The target is a bacterial DUF2442 domain-containing protein.

Target sequence: MNIIKRVKPLPNFQIELTYSDGEAILVDFKPVIAQGGVFSRLSDPDLFNQVKAGGDGRYIEWPNGVDFCADALRRQAEQKV

Starting minibinder: QNYRSPRIERTLELLKKLAKENIFSTAFFREKFKENGLNLTRKELTVLVDALALIVFDGKSDEEILDFLAEKIQ

Co-folded model of the target and the binder:
């Protein structure tokens, strides 16, 4: 079970996620934002930068209710080699 | 009985369509399932995100996913 301990928003709609085992991943959210719909508001940097860990590190979330599963984010990053 | 309600079968059908989007978000699922007449709780949406992970990362069969959904969603 993957637990996120730190969420660091970065320029260009990227987020660094540090997991409880100390490993970090970098996730590019531009493709998700480009899909629009519930994600379109994330193109506002003021909203995007308010991302935080939720559910005791089980997901990340924004104030508008958008979220992403911590396990899925890590598994997706592991598939990029 | 291993009856699979039309609701559970429709849920899997929608889930498989969404799998190609590769998005593991309850907010996304809430919108997409609502567009198809299914208003789900946050807990149920979390189950659907878990089910998608079983499909995409663990390669579970339709029958395995239907069993998982039938157990977790009424």
């Amino acid at each position: 079970m993957n637990i996120i301990k730190r969420v660091k928003p970065l320029p260009n709609f990227q987020i660094e996620l540090t997991y409880s085992d100390g490993e970090a991943i970098l996730v590019d959210f531009k493709p998700v934002i480009a899909q629009g719909g519930v994600f379109s508001r994330l193109s506002d940097p003021d909203l995007f930068n308010q991302v935080k860990a939720g559910g005791d590190g089980r997901y990340i979330e924004w104030p508008n209710g958008v979220d992403f599963c911590a396990d899925a984010l890590r598994r997706q990053a592991e598939q990029k080699v | 009985q291993n009856y699979r309600s039309p609701r559970i079968e429709r849920t899997l059908e929608l889930l498989k369509k969404l799998a190609k989007e590769n998005i593991f978000s309850t907010a996304f699922f809430r919108e997409k399932f609502k567009e198809n007449g299914l208003n789900l709780t946050r807990k149920e949406l979390t189950v659907l995100v878990d089910a998608l992970a079983l499909i995409v990362f663990d390669g579970k069969s339709d029958e395995e996913i239907l069993d998982f959904l039938a157990e977790k969603i009424q």

All structures and binding changes here are computed predictions, not laboratory measurements.

The first trial makes E21→A and F57→H in the starting design, our initial parent. Binder E21 hydrogen-bonds to target Q35, while F57 lies against target A72, R75, Q76 and Q79. In the modelled complex, the pair is strongly affinity-reducing, so the parent stays. The variant cannot be placed reliably on the target, and either lost interaction could be responsible.

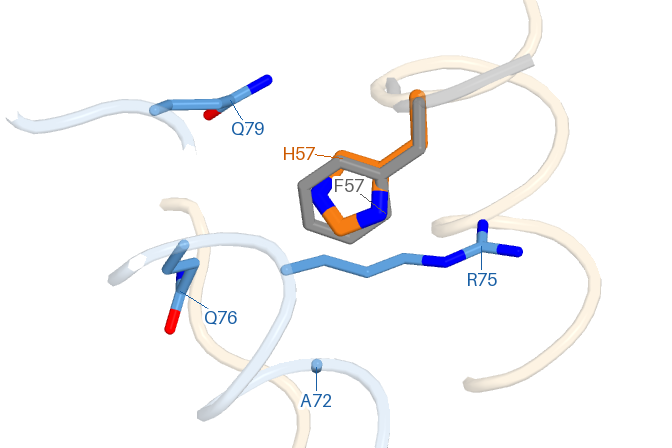
F57→H overlaid on the parent's pose, with the old side chain gray, the new one orange, and target A72, R75, Q76 and Q79 blue. The close-ups each come from a single predicted structure, whose polar contacts are dashed; the discussion ignores those that don't recur across predictions.

Next come F24→M, A27→G and V49→K. The binder's loop residue F24 pairs its backbone with target C69 and touches target A72 and Q76; A27's backbone bonds to target D67, and V49 meets C69. Computed affinity falls far below the parent's, with no dependable bound structure. A charge beside C69 or a flexible glycine in helix 2 could be costly.

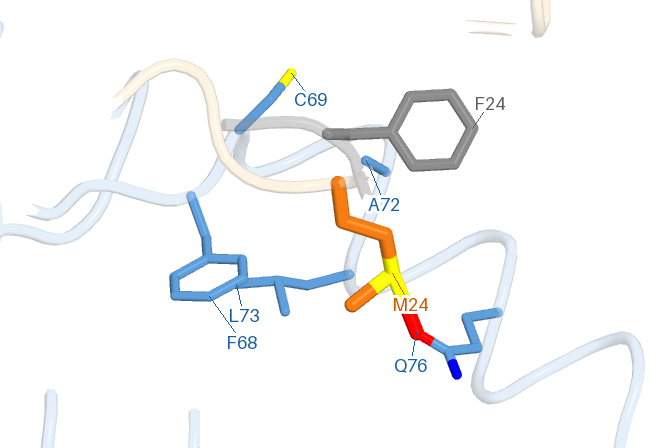
F24→M among target F68, C69, A72, L73 and Q76.

Q1→N and R7→D alter binder residues that make no lasting contact with the target. The variant is expected to keep the parent's affinity and is not adopted. Neither replacement engages the target, which probably explains why even a charge reversal passes unnoticed.

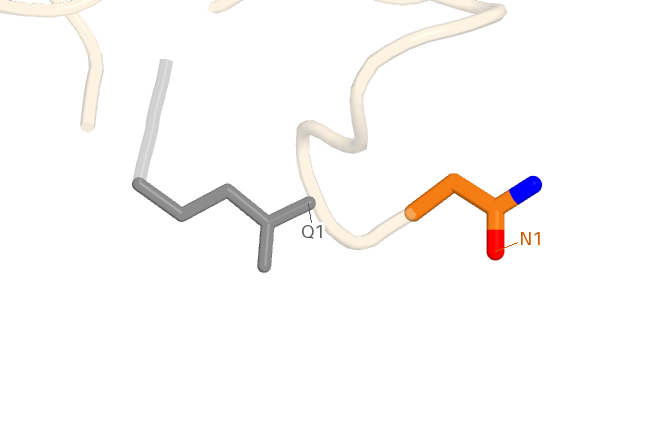
Q1→N, with the parent overlaid on the new pose and no target residue near enough to draw.

Trial 4 combines E21→M, S25→N and E31→D. Binder S25 nestles against target F39 and F68 and hydrogen-bonds to both backbone and side chain of target D67; E21 and E31 touch target Q35 and V38, respectively. The substitutions seem to leave predicted affinity much lower. No clear binding mode emerges; asparagine may be too large for serine's niche.

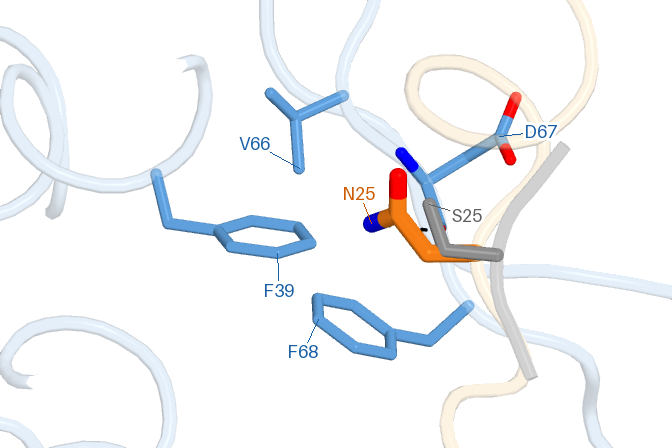
S25→N with target F39, V66, D67 and F68.

I23→L and S25→Y change two binder loop residues that both rest on target F39. In prediction, this mutant looks like a long step backward, and its placement is uncertain. Tyrosine seems unlikely to reproduce serine's close bonds to target D67, although the leucine may contribute too.

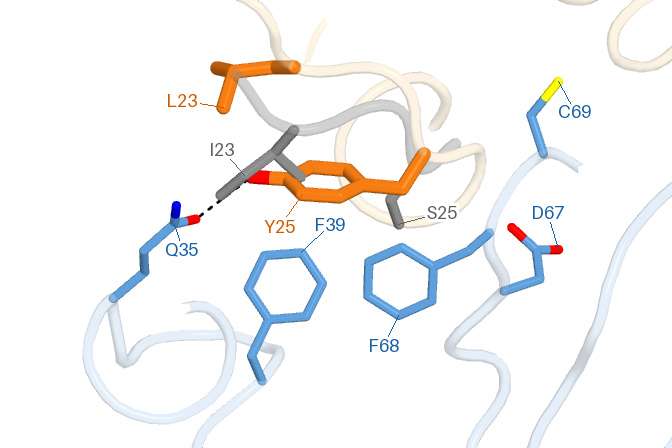
S25→Y and I23→L beside target Q35, F39, D67, F68 and C69.

Trial 6 pairs F24→A with D58→N. The binder's F24 lies against target A72 and Q76, and its D58 forms a salt bridge with target R75. For the complex, the change is predicted to be sharply affinity-reducing. No trustworthy interface results, plausibly because alanine cannot fill the ring's space and asparagine lacks the charge that complements arginine.

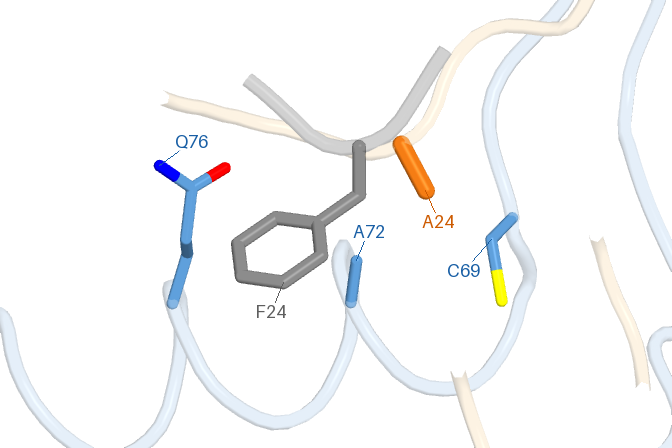
F24→A near target C69, A72 and Q76.

F28→Y now accompanies F57→H. Binder F28, in helix 2, touches target V38 and F39; F57, in helix 3, covers the target helix around R75. In silico, affinity declines steeply relative to the parent, and the docking is unresolved. Both histidine variants fare badly, suggesting that a polar ring suits position 57 poorly, though neither isolates it.

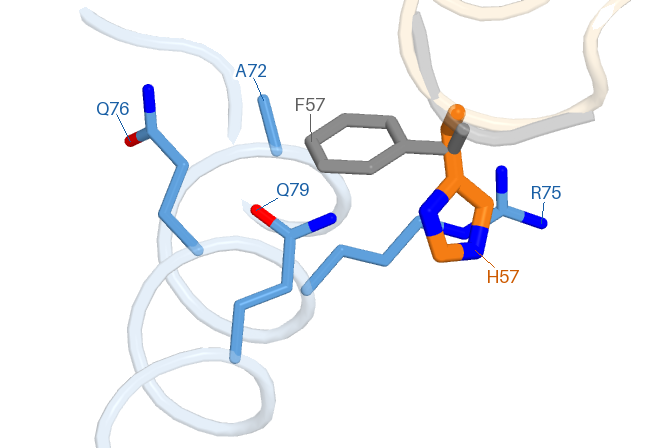
F57→H overlaid on the parent's pose, with target A72, R75, Q76 and Q79.

Trial 8 makes E21→Q, A53→L and F57→L. Binder A53 has no steady partner, whereas E21 bonds to target Q35 and F57 reaches from target A72 to Q79. The variant is predicted to lose affinity. Q21 only grazes Q35, L53 reaches A72, and L57 retains just target R75, through packing and a backbone hydrogen bond. The new contact apparently cannot repay what is lost.

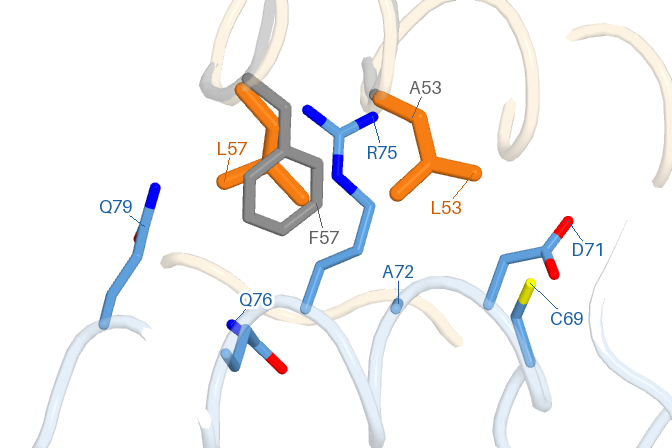
F57→L and A53→L facing target C69, D71, A72, R75, Q76 and Q79.

E21→D and R42→L change the binder residues that hydrogen-bond to target Q35 and form a salt bridge with target D67. This appears to leave modelled affinity about where it was, so the parent stays. D21 scarcely reaches Q35 and L42 has no stable contact, suggesting that both original interactions are dispensable.

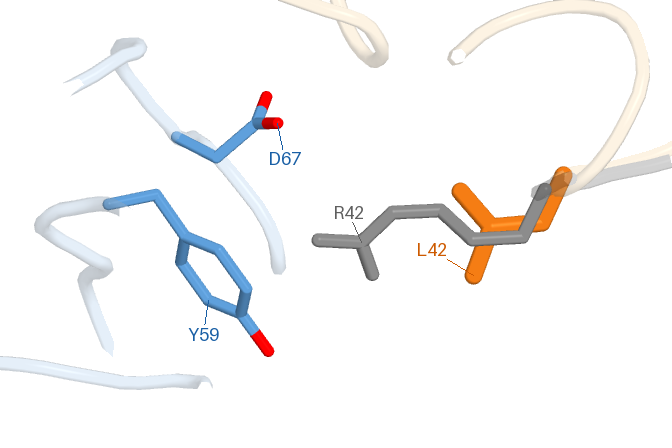
R42→L with target Y59 and D67.

Trial 10 brings N22→L, I23→Y and R42→E. Binder N22 hydrogen-bonds to target Q76, I23 leans on target F39, and R42 pairs with target D67. Frankly, the computed result looks like a major setback, without a credible bound arrangement. Glutamate could repel D67, or tyrosine could crowd F39.

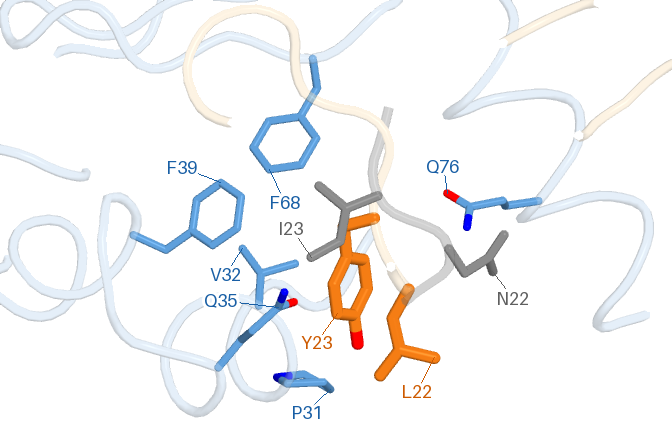
I23→Y and N22→L among target P31, V32, Q35, F39, F68 and Q76.

I23→V and D58→K revisit the binder's contacts with target F39 and R75. Together they are strongly affinity-reducing in the predicted complex, whose contacts are too uncertain to read. Lysine would put like charges together at R75, while the shorter valine may loosen the loop's packing.

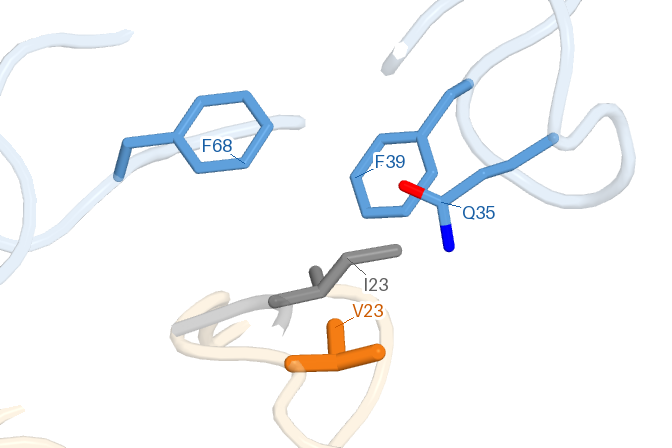
I23→V beside target Q35, F39 and F68.

Trial 12 tries I23→R and V49→I, where the parent presents hydrophobic side chains to target F39 and C69. Calculated affinity drops far beneath the parent's, and the binder finds no convincing position. Burying arginine's charge is a plausible cause, but added bulk at position 49 cannot be excluded.

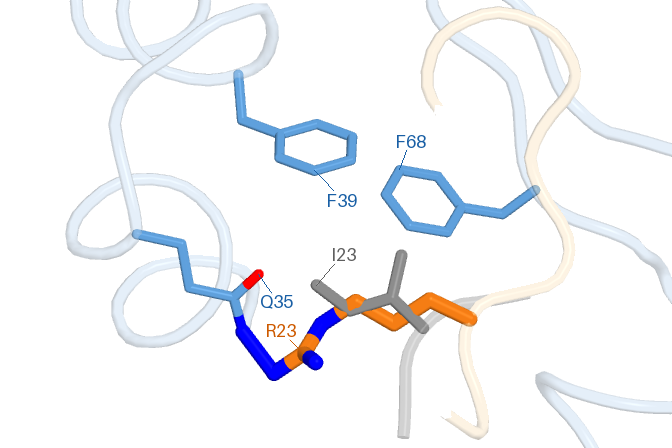
I23→R with target Q35, F39 and F68.

F24→L, A27→I and F57→I follow. Both binder phenylalanines touch target A72 and Q76, and A27's backbone bonds to target D67. The variant is expected to lose much of its affinity, and no reliable complex is obtained. All the replacements are hydrophobic, so shape probably matters here as well as greasiness.

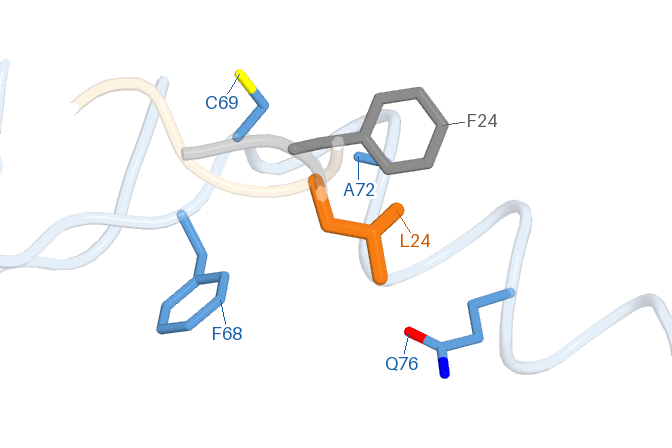
F24→L near target F68, C69, A72 and Q76.

Trial 14 makes E21→Y and F29→L. Binder E21, in helix 1, hydrogen-bonds to target Q35, while F29 has no persistent target contact. The pair would seem to leave predicted affinity higher, and this variant becomes the parent. Y21 now rests against Q35, while L29 stays out of the interface. A broad ring may cover glutamine better than glutamate does, though L29 could help from within the binder.

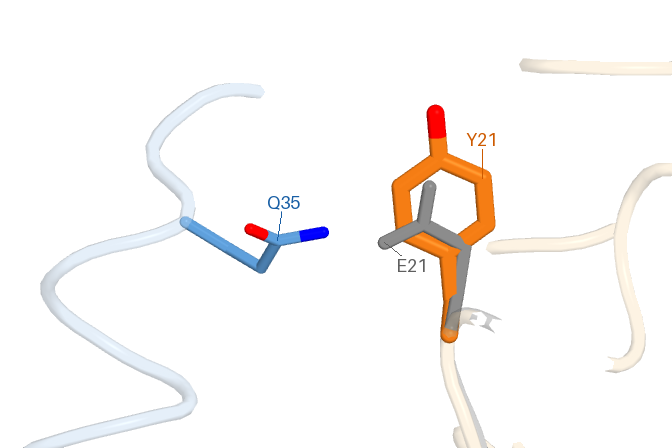
E21→Y beside target Q35.

K43→E, A53→M and I73→L change three binder residues without steady target contacts. In the model, the mutant looks like an improvement, and all three are carried forward. Only M53 engages the target, settling against its C69, D71 and A72. Flexible methionine probably fills space that alanine leaves empty, although its effect is not isolated.

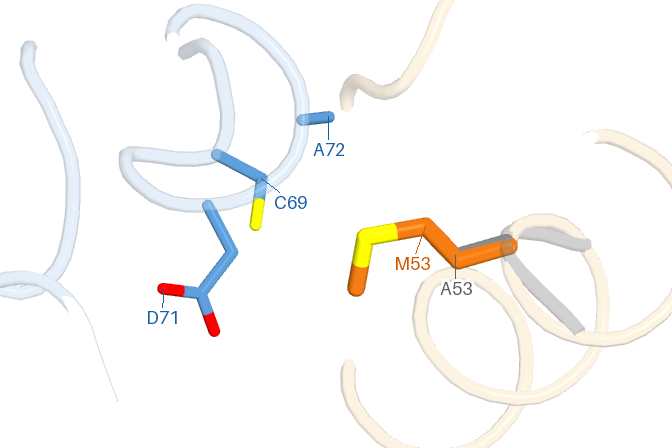
A53→M with target C69, D71 and A72.

Trial 16 applies R7→D, N22→R and E31→Q to this new parent. Binder R7 has no regular partner, N22 bonds to target Q76, and E31 touches target V38. The set is affinity-neutral in the computed complex and is not kept. Q31 still meets V38 and R22 bonds to target Q79, but binder positions 22 and 24 both release Q76. Gain and loss may cancel.

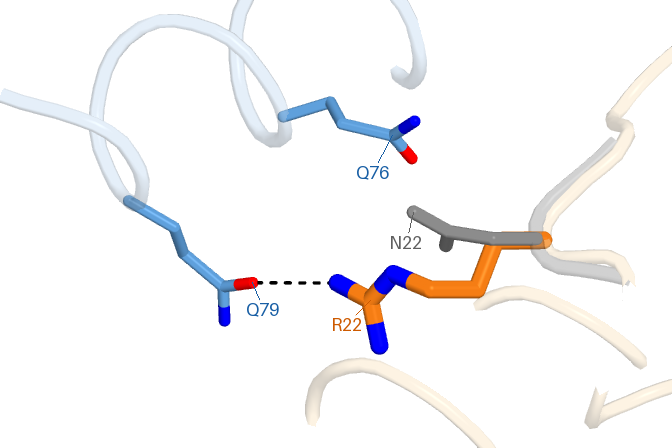
N22→R near target Q76 and Q79.

Next are A27→D, F28→A and F57→Y. The binder's A27 backbone bonds to target D67, F28 contacts target F39, and F57 lies along the target helix bearing R75. In silico, affinity sinks far below the parent's, with no well-defined docking. Repulsion from D67, a cavity beside F39 and a poorly accommodated hydroxyl are all possible reasons.

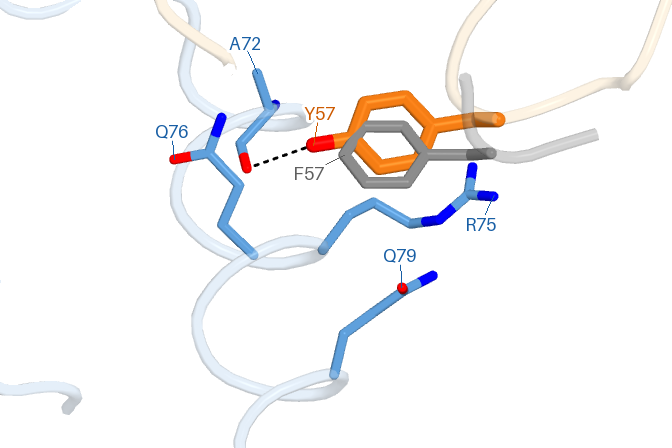
F57→Y facing target A72, R75, Q76 and Q79.

Trial 18 combines N22→R with T46→D. Binder N22 hydrogen-bonds to target Q76, while T46 makes no sustained contact. The variant is predicted to hold the parent's affinity, so the parent stays. R22 keeps the backbone bond to Q76 and adds a bond to target Q79, but binder F24 slips off Q76, and D46 remains unengaged. Again, this looks like an even trade.

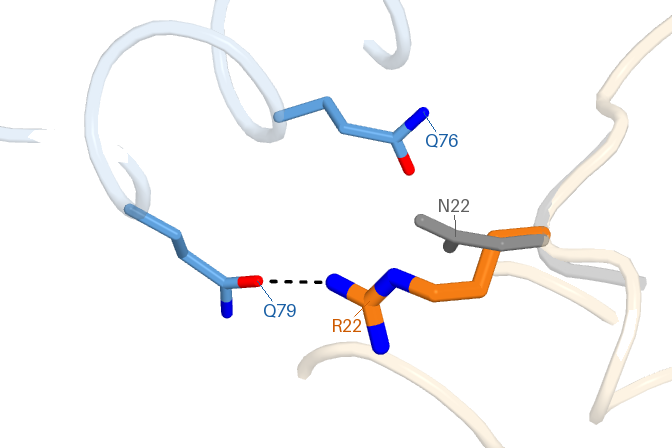
N22→R with target Q76 and Q79.

The best design comes from trial 15. It carries E21→Y, F29→L, K43→E, A53→M and I73→L, has a confidently modelled interface, and is predicted to bind far better than the start.

Final sequence: QNYRSPRIERTLELLKKLAKYNIFSTAFLREKFKENGLNLTREELTVLVDALMLIVFDGKSDEEILDFLAEKLQ

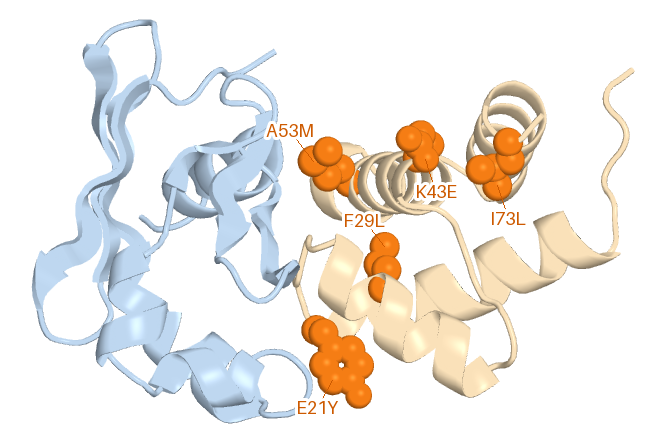
The final complex, with the target pale blue, the binder pale orange and side chains that differ from the start as orange spheres.

For this target, the predictions favor preserving binder residues 23 to 28: hydrophobic I23 and F28 against target F39, aromatic F24 with its backbone paired to target C69, and compact S25, T26 and A27 hydrogen-bonding to target D67. On helix 3, they favor V49 against C69, phenylalanine at 57 along the target helix, and an acid at 58 opposite target R75. The gains accompany added packing, from tyrosine at 21 on target Q35 and methionine at 53 over target C69, D71 and A72. Binder positions 22, 31 and 42 tolerate some change.

The predictions argue against bulk at binder positions 25 and 27, charges at 23 and 49, replacing the rings at 24, 28 and 57, and placing like charges near target D67 or R75. Because the substitutions come in groups, each single-position preference remains an inference.